# Nanobody substitutions against a heavy-metal-associated domain

The target was a bacterial heavy-metal-associated domain-containing protein.

Target sequence: MKKNLLILILFFSSVFSQDSNLEVEKDQLVVEVSGMVCAMCAFGIQEGLSELSFLNEKAYKDDGINIDLDTQMIYIPIDLSKKIDEWEAIQIINDAGYDTVAIYTNFDGNKIEKKTIPKLVG

Starting nanobody, numbered sequentially along the chain: QVQLQESGGGSVQAGGSLRLSCVASGSIFSKLSFDWYRQAPGKQRELVAGISSLGITGYGDFVKGRFTISRDNAKNTVYLQMDSLKPEDTAVYYCAAFPPRGPRPEDIYWGHGTQVTVSS

Modelled complex:
Amino acid sequence: MKKNLLILILFFSSVFSQDSNLEVEKDQLVVEVSGMVCAMCAFGIQEGLSELSFLNEKAYKDDGINIDLDTQMIYIPIDLSKKIDEWEAIQIINDAGYDTVAIYTNFDGNKIEKKTIPKLVG
Amino acid sequence: QVQLQESGGGSVQAGGSLRLSCVASGSIFSKLSFDWYRQAPGKQRELVAGISSLGITGYGDFVKGRFTISRDNAKNTVYLQMDSLKPEDTAVYYCAAFPPRGPRPEDIYWGHGTQVTVSS
Repeated sequence: MKKNLLILILFFSSVFSQDSNLEVEKDQLVVEVSGMVCAMCAFGIQEGLSELSFLNEKAYKDDGINIDLDTQMIYIPIDLSKKIDEWEAIQIINDAGYDTVAIYTNFDGNKIEKKTIPKLVG
Repeated sequence: QVQLQESGGGSVQAGGSLRLSCVASGSIFSKLSFDWYRQAPGKQRELVAGISSLGITGYGDFVKGRFTISRDNAKNTVYLQMDSLKPEDTAVYYCAAFPPRGPRPEDIYWGHGTQVTVSS
């Protein structure tokens, strides 16, 4: 029993360490939100974000803005040739009634950067 | 595809309770997220409650703790328990199912609706 338990723990640890890999593309802005459980509300957010000044128009036309209601993540295609104003995206999401928790970027293509979003000053 | 069948609607006096059910056909129930919406005559359709495939829930502001959404994956059913009903809760209630990632408006499966009528 004791040897089998140890092996099971090792397998879980291996699998567990790989289950949290967030994929962020170089031309993506990924926004973590809270309280986004409604399909129609998510569509409202998508519509608002479609007007971002740095949106990748071709990628948006092809694949839209993907929202994952289980992970509470919004995947925004961005145009790296433009100024990326992350606060523009945050404001749109907050105006739709949802808190932003974090923003994830990978502008260099080598490292995912996380920015925790502070509480908005009212 | 996915087909949704609502039931449990009807007439009830103010202060009463109803339990709505939404049965989904197909083996992918556990991979779907579900919303309940309602629409009264002359009003826009509005969110009542939502539940993700992982069980995360949310409610419309007017609910104020009176309604509870739940799911039973073994029965492929989503429930809406409605307590302390008010006449303004009178509406057609719709179940909607959708994938939790990448949903587009055309990816939503809608039920046919069930009437709830609350008399004063």

Every structure and effect reported here was computed by prediction rather than measured.

## 1. L54->N and P105->V

The predicted outcome of L54->N with P105->V was a loss of target engagement relative to the starting design, which remained the reference. Binder L54 in CDR2 had rested against target D70, and P105 in CDR3 against the helical target residue F43. The mutant could not be placed reliably on the target. Lost nonpolar contact or a less rigid CDR3 might have been responsible, but the two substitutions could not be separated.

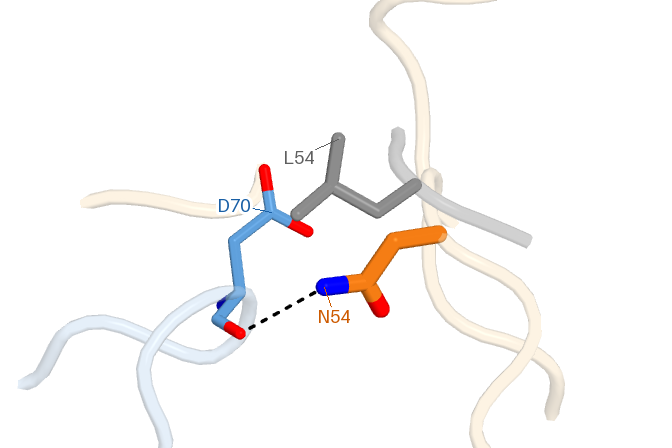
Binder L54->N beside target D70, with the old side chain gray, the new one orange and target residues blue. Dashes in these pictures mark polar contacts in a single prediction; a bond that most other predictions lack is treated as absent in the text.

## 2. T57->F

The T57->F mutant was predicted to bind more avidly than the reference, and replaced it. This CDR2 position only grazed target V37, whether it held threonine or phenylalanine. The contacts therefore did not explain the gain.

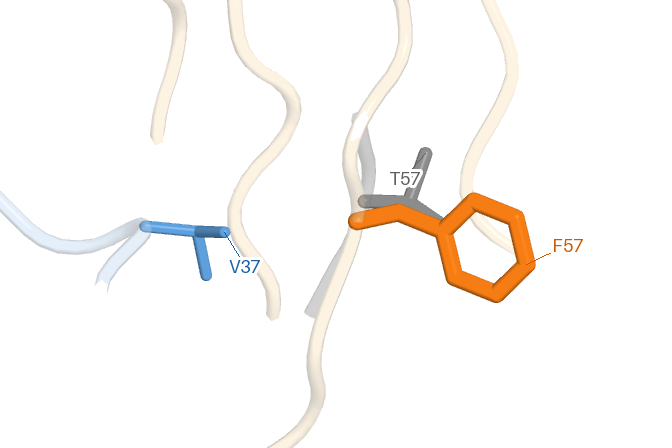
Binder T57->F with target V37.

## 3. G58->L

With G58->L, the binder was expected to grip the target more loosely, and the substitution was discarded. The CDR2 glycine had scarcely reached target V37, whereas leucine packed against it. However, the backbones of binder S53 and L54 both lost their hydrogen bonds to target D70. The added bulk probably shifted CDR2, at a cost greater than the value of the new hydrophobic contact.

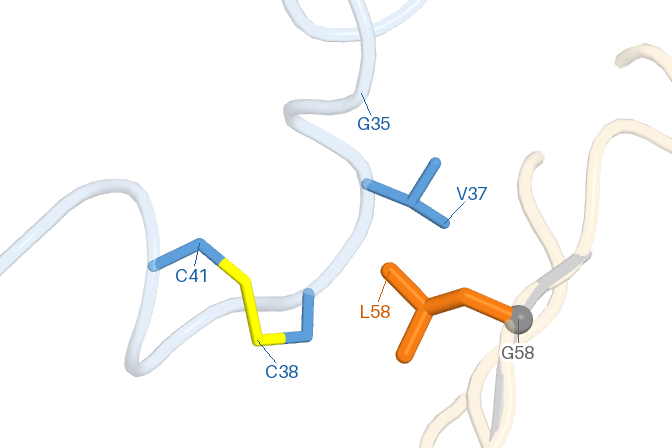
Binder G58->L with target G35, V37, C38 and C41, the old binder superimposed on the new pose.

## 4. S53->Y

For predicted binding, S53->Y was highly detrimental, and the reference was kept. Binder S53 in CDR2 had hydrogen-bonded to target D70 through both its backbone and its side chain. The mutant yielded no dependable pose. Tyrosine also has a hydroxyl, but carries it at the far end of a large ring, which probably could not reproduce serine's close approach to the carboxylate.

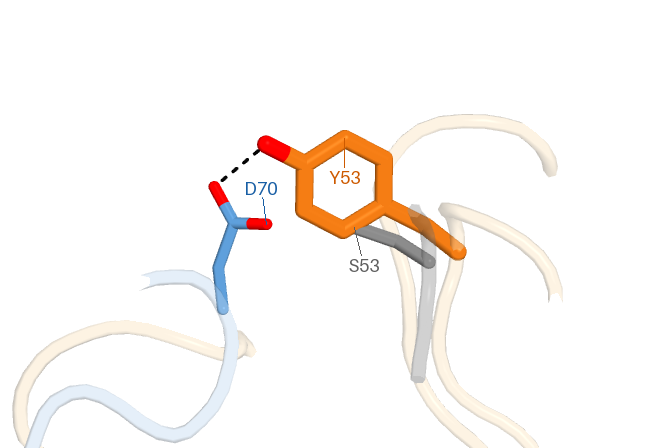
Binder S53->Y with target D70.

## 5. G102->N

Under G102->N, interaction with the target was predicted to be favoured, and this mutant became the reference. The CDR3 glycine had made a backbone-to-backbone hydrogen bond with I67 in a target strand. Asparagine kept that bond, added another to the I67 backbone, and both packed against and hydrogen-bonded to target N66. Its short amide, able to donate and accept hydrogen bonds, appeared well suited to this polar strand edge.

Elsewhere, binder Y37 gained a hydrogen bond to the target A39 backbone and binder W110 met target M40, while binder D35 lost its packing against target C38.

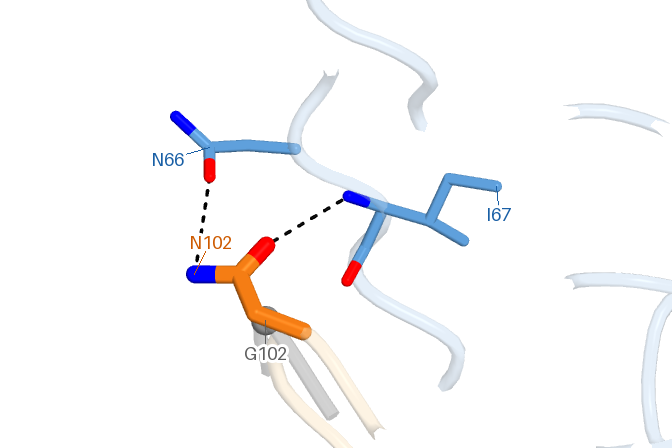
Binder G102->N with target N66 and I67.

## 6. P99->R

Following P99->R, the binder was predicted to bind about as strongly as before, so the reference did not change. Neither residue at this CDR3 position made lasting contact with the target, which probably explained why so different a side chain was tolerated. Binder D35 regained its contact with target C38, and the binder L54 backbone lost its bond to target D70.

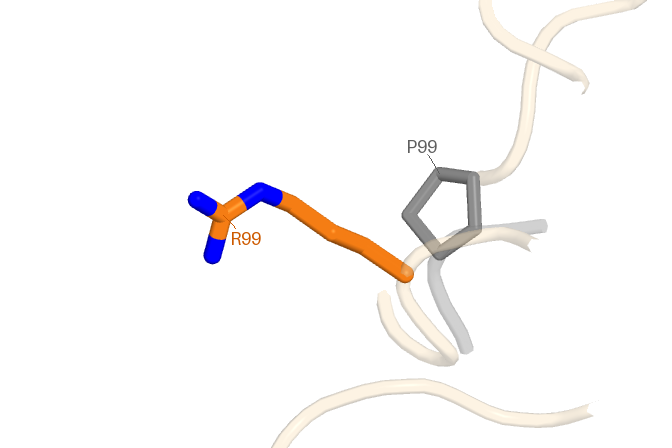
Binder P99->R, with no target residue near enough to be drawn.

## 7. G58->L and P105->W

The computed outcome of G58->L with P105->W was a large loss of engagement, and neither was retained. Binder L58 again packed against target V37, and W105 covered target M40 as well as F43. Further packing appeared around target V37 and C38, but binder Y37 lost its contact with C38 and its hydrogen bond to the target A39 backbone. Binder S52 also lost its bond to target D70.

G58->L had already been unfavourable alone in an earlier background, so the tryptophan's share was uncertain. More hydrophobic contact did not in itself improve the prediction.

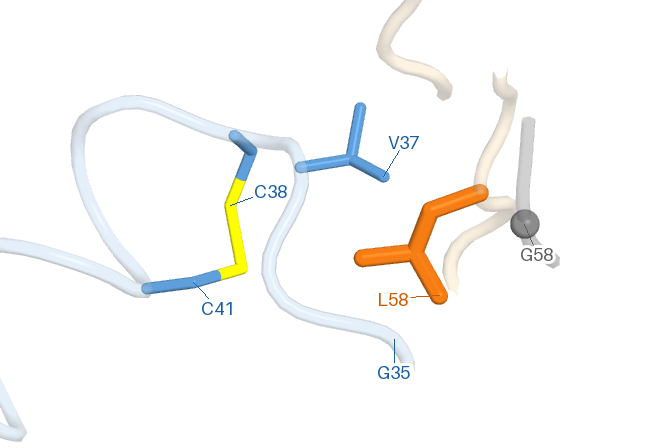
Binder G58->L with target G35, V37, C38 and C41.

## 8. D35->Y and P105->M

The mutant combining D35->Y and P105->M was predicted to bind far less avidly than the reference and was set aside. Binder D35 in CDR1 had hydrogen-bonded to the backbone of target A39, and binder P105 had lain against target F43. No trustworthy complex was obtained. An aspartate can accept hydrogen bonds from exposed backbone amides near the start of a helix, a role that a bulky tyrosine might not fill. Replacing the proline could equally have contributed.

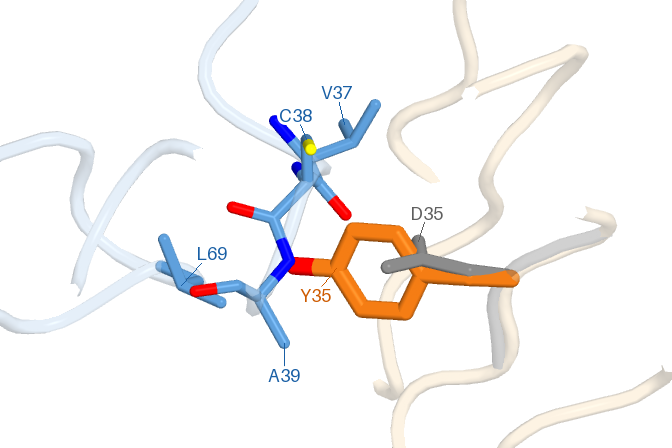
Binder D35->Y with target V37, C38, A39 and L69, the mutant superimposed on the earlier design's pose.

## 9. P100->I

Once P100->I was made, the modelled grip on the target was looser, and proline was kept. Both residues at this CDR3 position made a backbone-to-backbone hydrogen bond with target L69 and packed against target D70. The differences lay elsewhere: binder I56 gained contact with D70, but binder Y37 lost its bond to the target A39 backbone and binder W110 left target M40. Proline may have helped by restraining the loop, although the local contacts did not establish this.

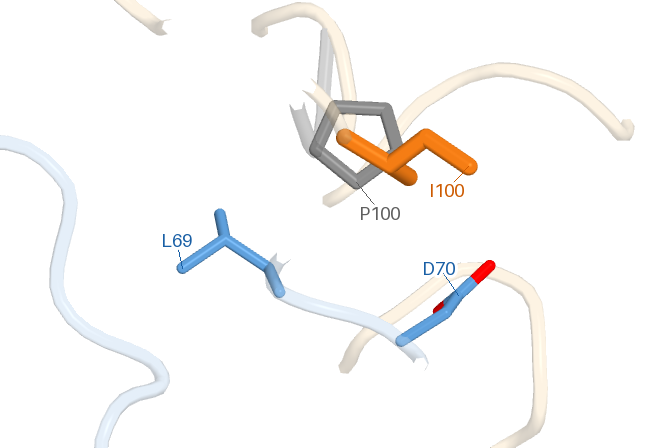
Binder P100->I with target L69 and D70, the old binder superimposed on the new pose.

## 10. F98->L

F98->L was predicted to be severely detrimental to binding and was not carried forward. Binder F98 in CDR3 had packed against both target A39 and L69, linking the helix to a neighbouring loop. With leucine, the binding pose was uncertain. Since both side chains are hydrophobic, the result suggested that this site depended on the particular size and flat shape of the phenyl ring.

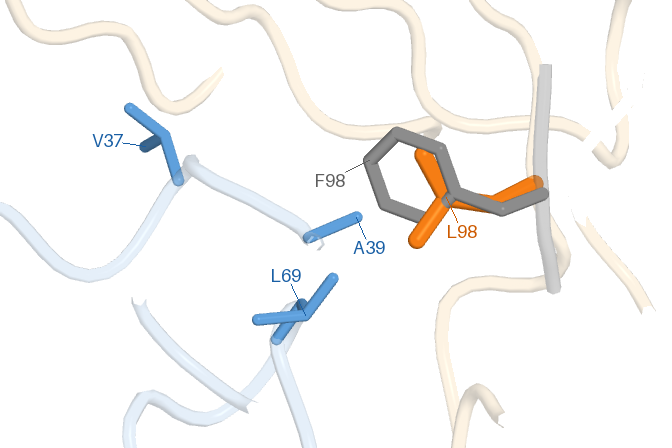
Binder F98->L with target V37, A39 and L69.

## 11. L54->R, I56->R and P103->G

Under L54->R, I56->R and P103->G together, the predicted interaction was strongly disfavoured, and the reference stood. In CDR2, binder L54 had packed against target D70 and bonded to it through the backbone, while I56 had contacted target Q72. In CDR3, P103 had brushed target F43, Q46, I67 and L69. The mutant had no well-defined pose. Two long, charged side chains might have crowded CDR2, or glycine might have loosened CDR3, but no single cause could be assigned.

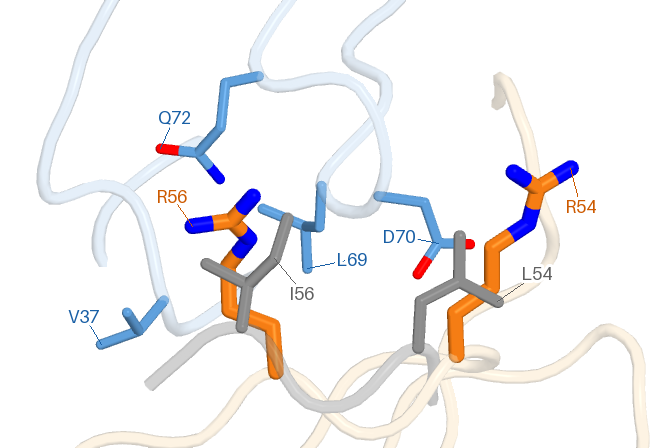
Binder I56->R and L54->R with target V37, L69, D70 and Q72.

## 12. G50->A, P99->R and R101->Q

Following G50->A, P99->R and R101->Q, the binder was expected to bind more strongly, and all three entered the reference. In CDR2, G50 had hardly touched target V37, whereas the alanine methyl packed against V37 and C38. In CDR3, R101 had packed against target D68 and formed a salt bridge with it, while Q101 instead hydrogen-bonded to target D70. Binder R99 again made no lasting contact.

Because P99->R alone had been neutral, the gain probably came from A50, Q101 or both. Binder D35 and F98 gained packing against target C38, while binder Y37 and S52 lost the same contacts as in mutant 7. Those contacts, like the salt bridge, thus appeared dispensable.

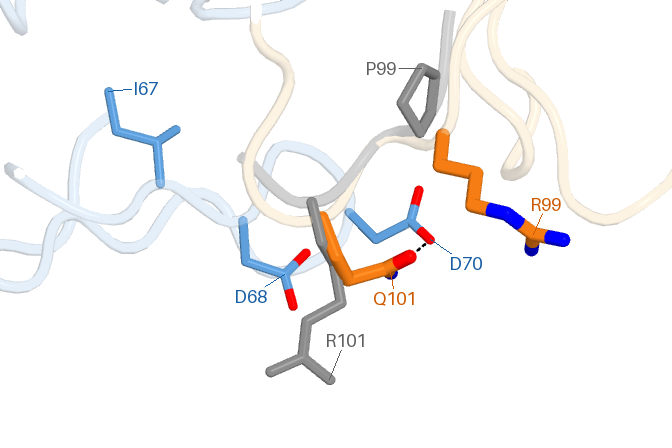
Binder R101->Q and P99->R with target I67, D68 and D70.

## 13. F98->W and N102->S

The predicted outcome of F98->W with N102->S was a steep loss of engagement, and both were dropped. Binder F98 had sat against target C38, A39 and L69, while binder N102 had packed against target N66 and made two hydrogen bonds to the I67 backbone. The mutant gave no reliable pose. Tryptophan may have been too large for a site where leucine had also fared badly, and serine may have been too short to replace the amide. The two effects were not separable.

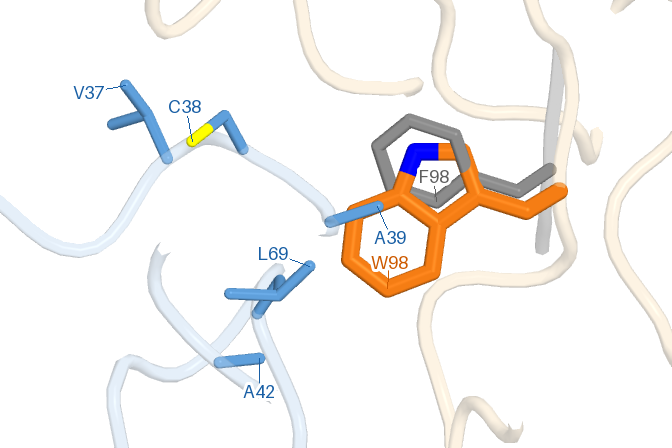
Binder F98->W with target V37, C38, A39, A42 and L69.

## 14. I51->V and S52->T

The mutant carrying I51->V and S52->T was predicted to bind more avidly than the reference, and succeeded it. In CDR2, I51 had only skimmed target V37, and V51 made no persistent contact. Binder S52 had been in marginal contact with target V37 and D70, whereas T52 packed against V37 and L69 and hydrogen-bonded to D70. The binder S53 and L54 backbones regained their bonds to D70, and binder I56 packed against V37.

Threonine seemed to suit this mixed surface, offering a methyl to the hydrophobic residues and a hydroxyl to the carboxylate. A contribution from V51 could not be excluded.

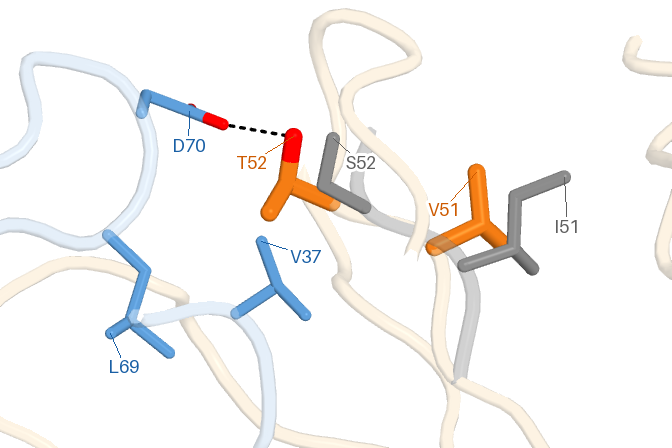
Binder S52->T and I51->V with target V37, L69 and D70.

## 15. L54->R

With L54->R alone, the binder was expected to grip about as tightly as the reference, which was retained. Like leucine, arginine packed against target D70 and hydrogen-bonded to it through the backbone, without forming a salt bridge. The backbone therefore seemed to matter more here than the charge. The result also suggested that the loss in mutant 11 involved its other substitutions, although the background differed.

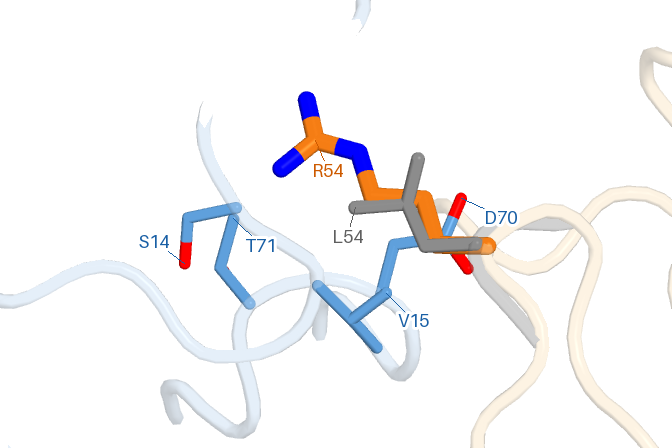
Binder L54->R with target S14, V15, D70 and T71.

## 16. T52->E

For predicted binding, T52->E was strongly detrimental, and threonine was kept. Binder T52 had packed against target V37 and L69 and hydrogen-bonded to D70. Glutamate gave up these interactions and lay against D70, bringing two negative charges together. The binder S53 and L54 backbones also lost their bonds to D70, consistent with repulsion displacing CDR2.

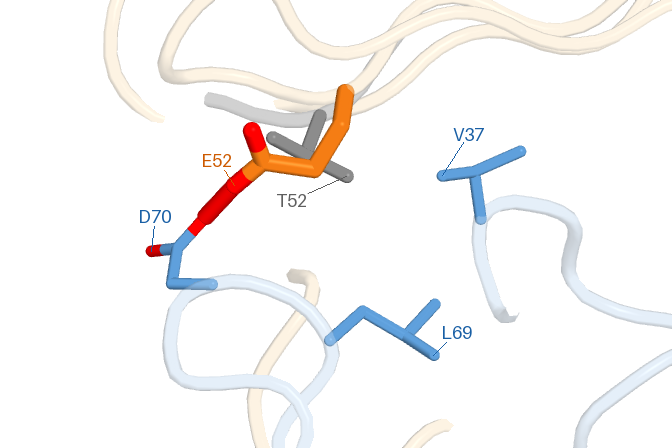
Binder T52->E with target V37, L69 and D70.

## Final design and target preferences

Mutant 14 was the best design overall, with a confidently modelled interface and far better predicted binding than the start. It carried G50->A, I51->V, S52->T, T57->F, P99->R, R101->Q and G102->N.

Final sequence: QVQLQESGGGSVQAGGSLRLSCVASGSIFSKLSFDWYRQAPGKQRELVAAVTSLGIFGYGDFVKGRFTISRDNAKNTVYLQMDSLKPEDTAVYYCAAFRPQNPRPEDIYWGHGTQVTVSS

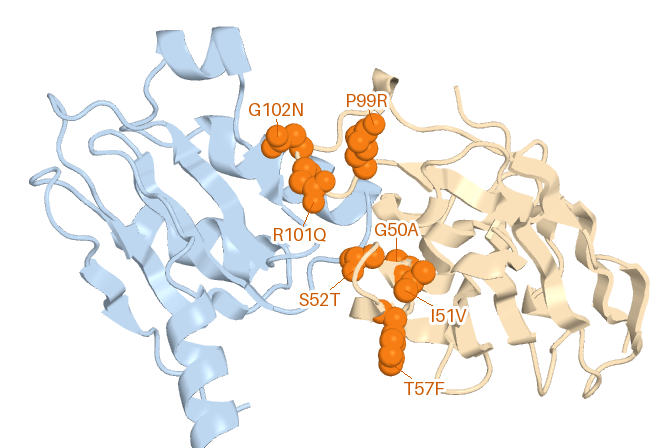
The final complex, with the target pale blue, the binder pale orange and side chains that differ from the start as orange spheres.

The predictions favoured surrounding target D70 with hydrogen-bond donors: the small hydroxyl side chains of binder T52 and S53, the S53 and L54 backbones, and Q101. Along the adjoining target strand and loop, they favoured a short amide at binder position 102 beside N66 and I67, and proline at 100 against L69. Binder R104, which was never varied, bonded to target N66 and the D63 backbone.

On the hydrophobic surface formed by target V37, C38, A39 and L69, the predictions favoured a close fit, with phenylalanine at binder position 98 and compact A50 and T52 nearby. F57 also helped, for reasons the contacts did not reveal. The target helix was held by binder D35 at A39, framework Y37 at M40, and P105 and I108 at F43. Every mutant lacking P105 fared worse, although each had a second substitution. Binder positions 54 and 99 tolerated arginine.

The predictions argued against negative charge at binder position 52, bulky side chains at 53 and 58, and replacing F98 or P100. Added packing was a poor trade when it came with the loss of CDR2 backbone hydrogen bonds to target D70.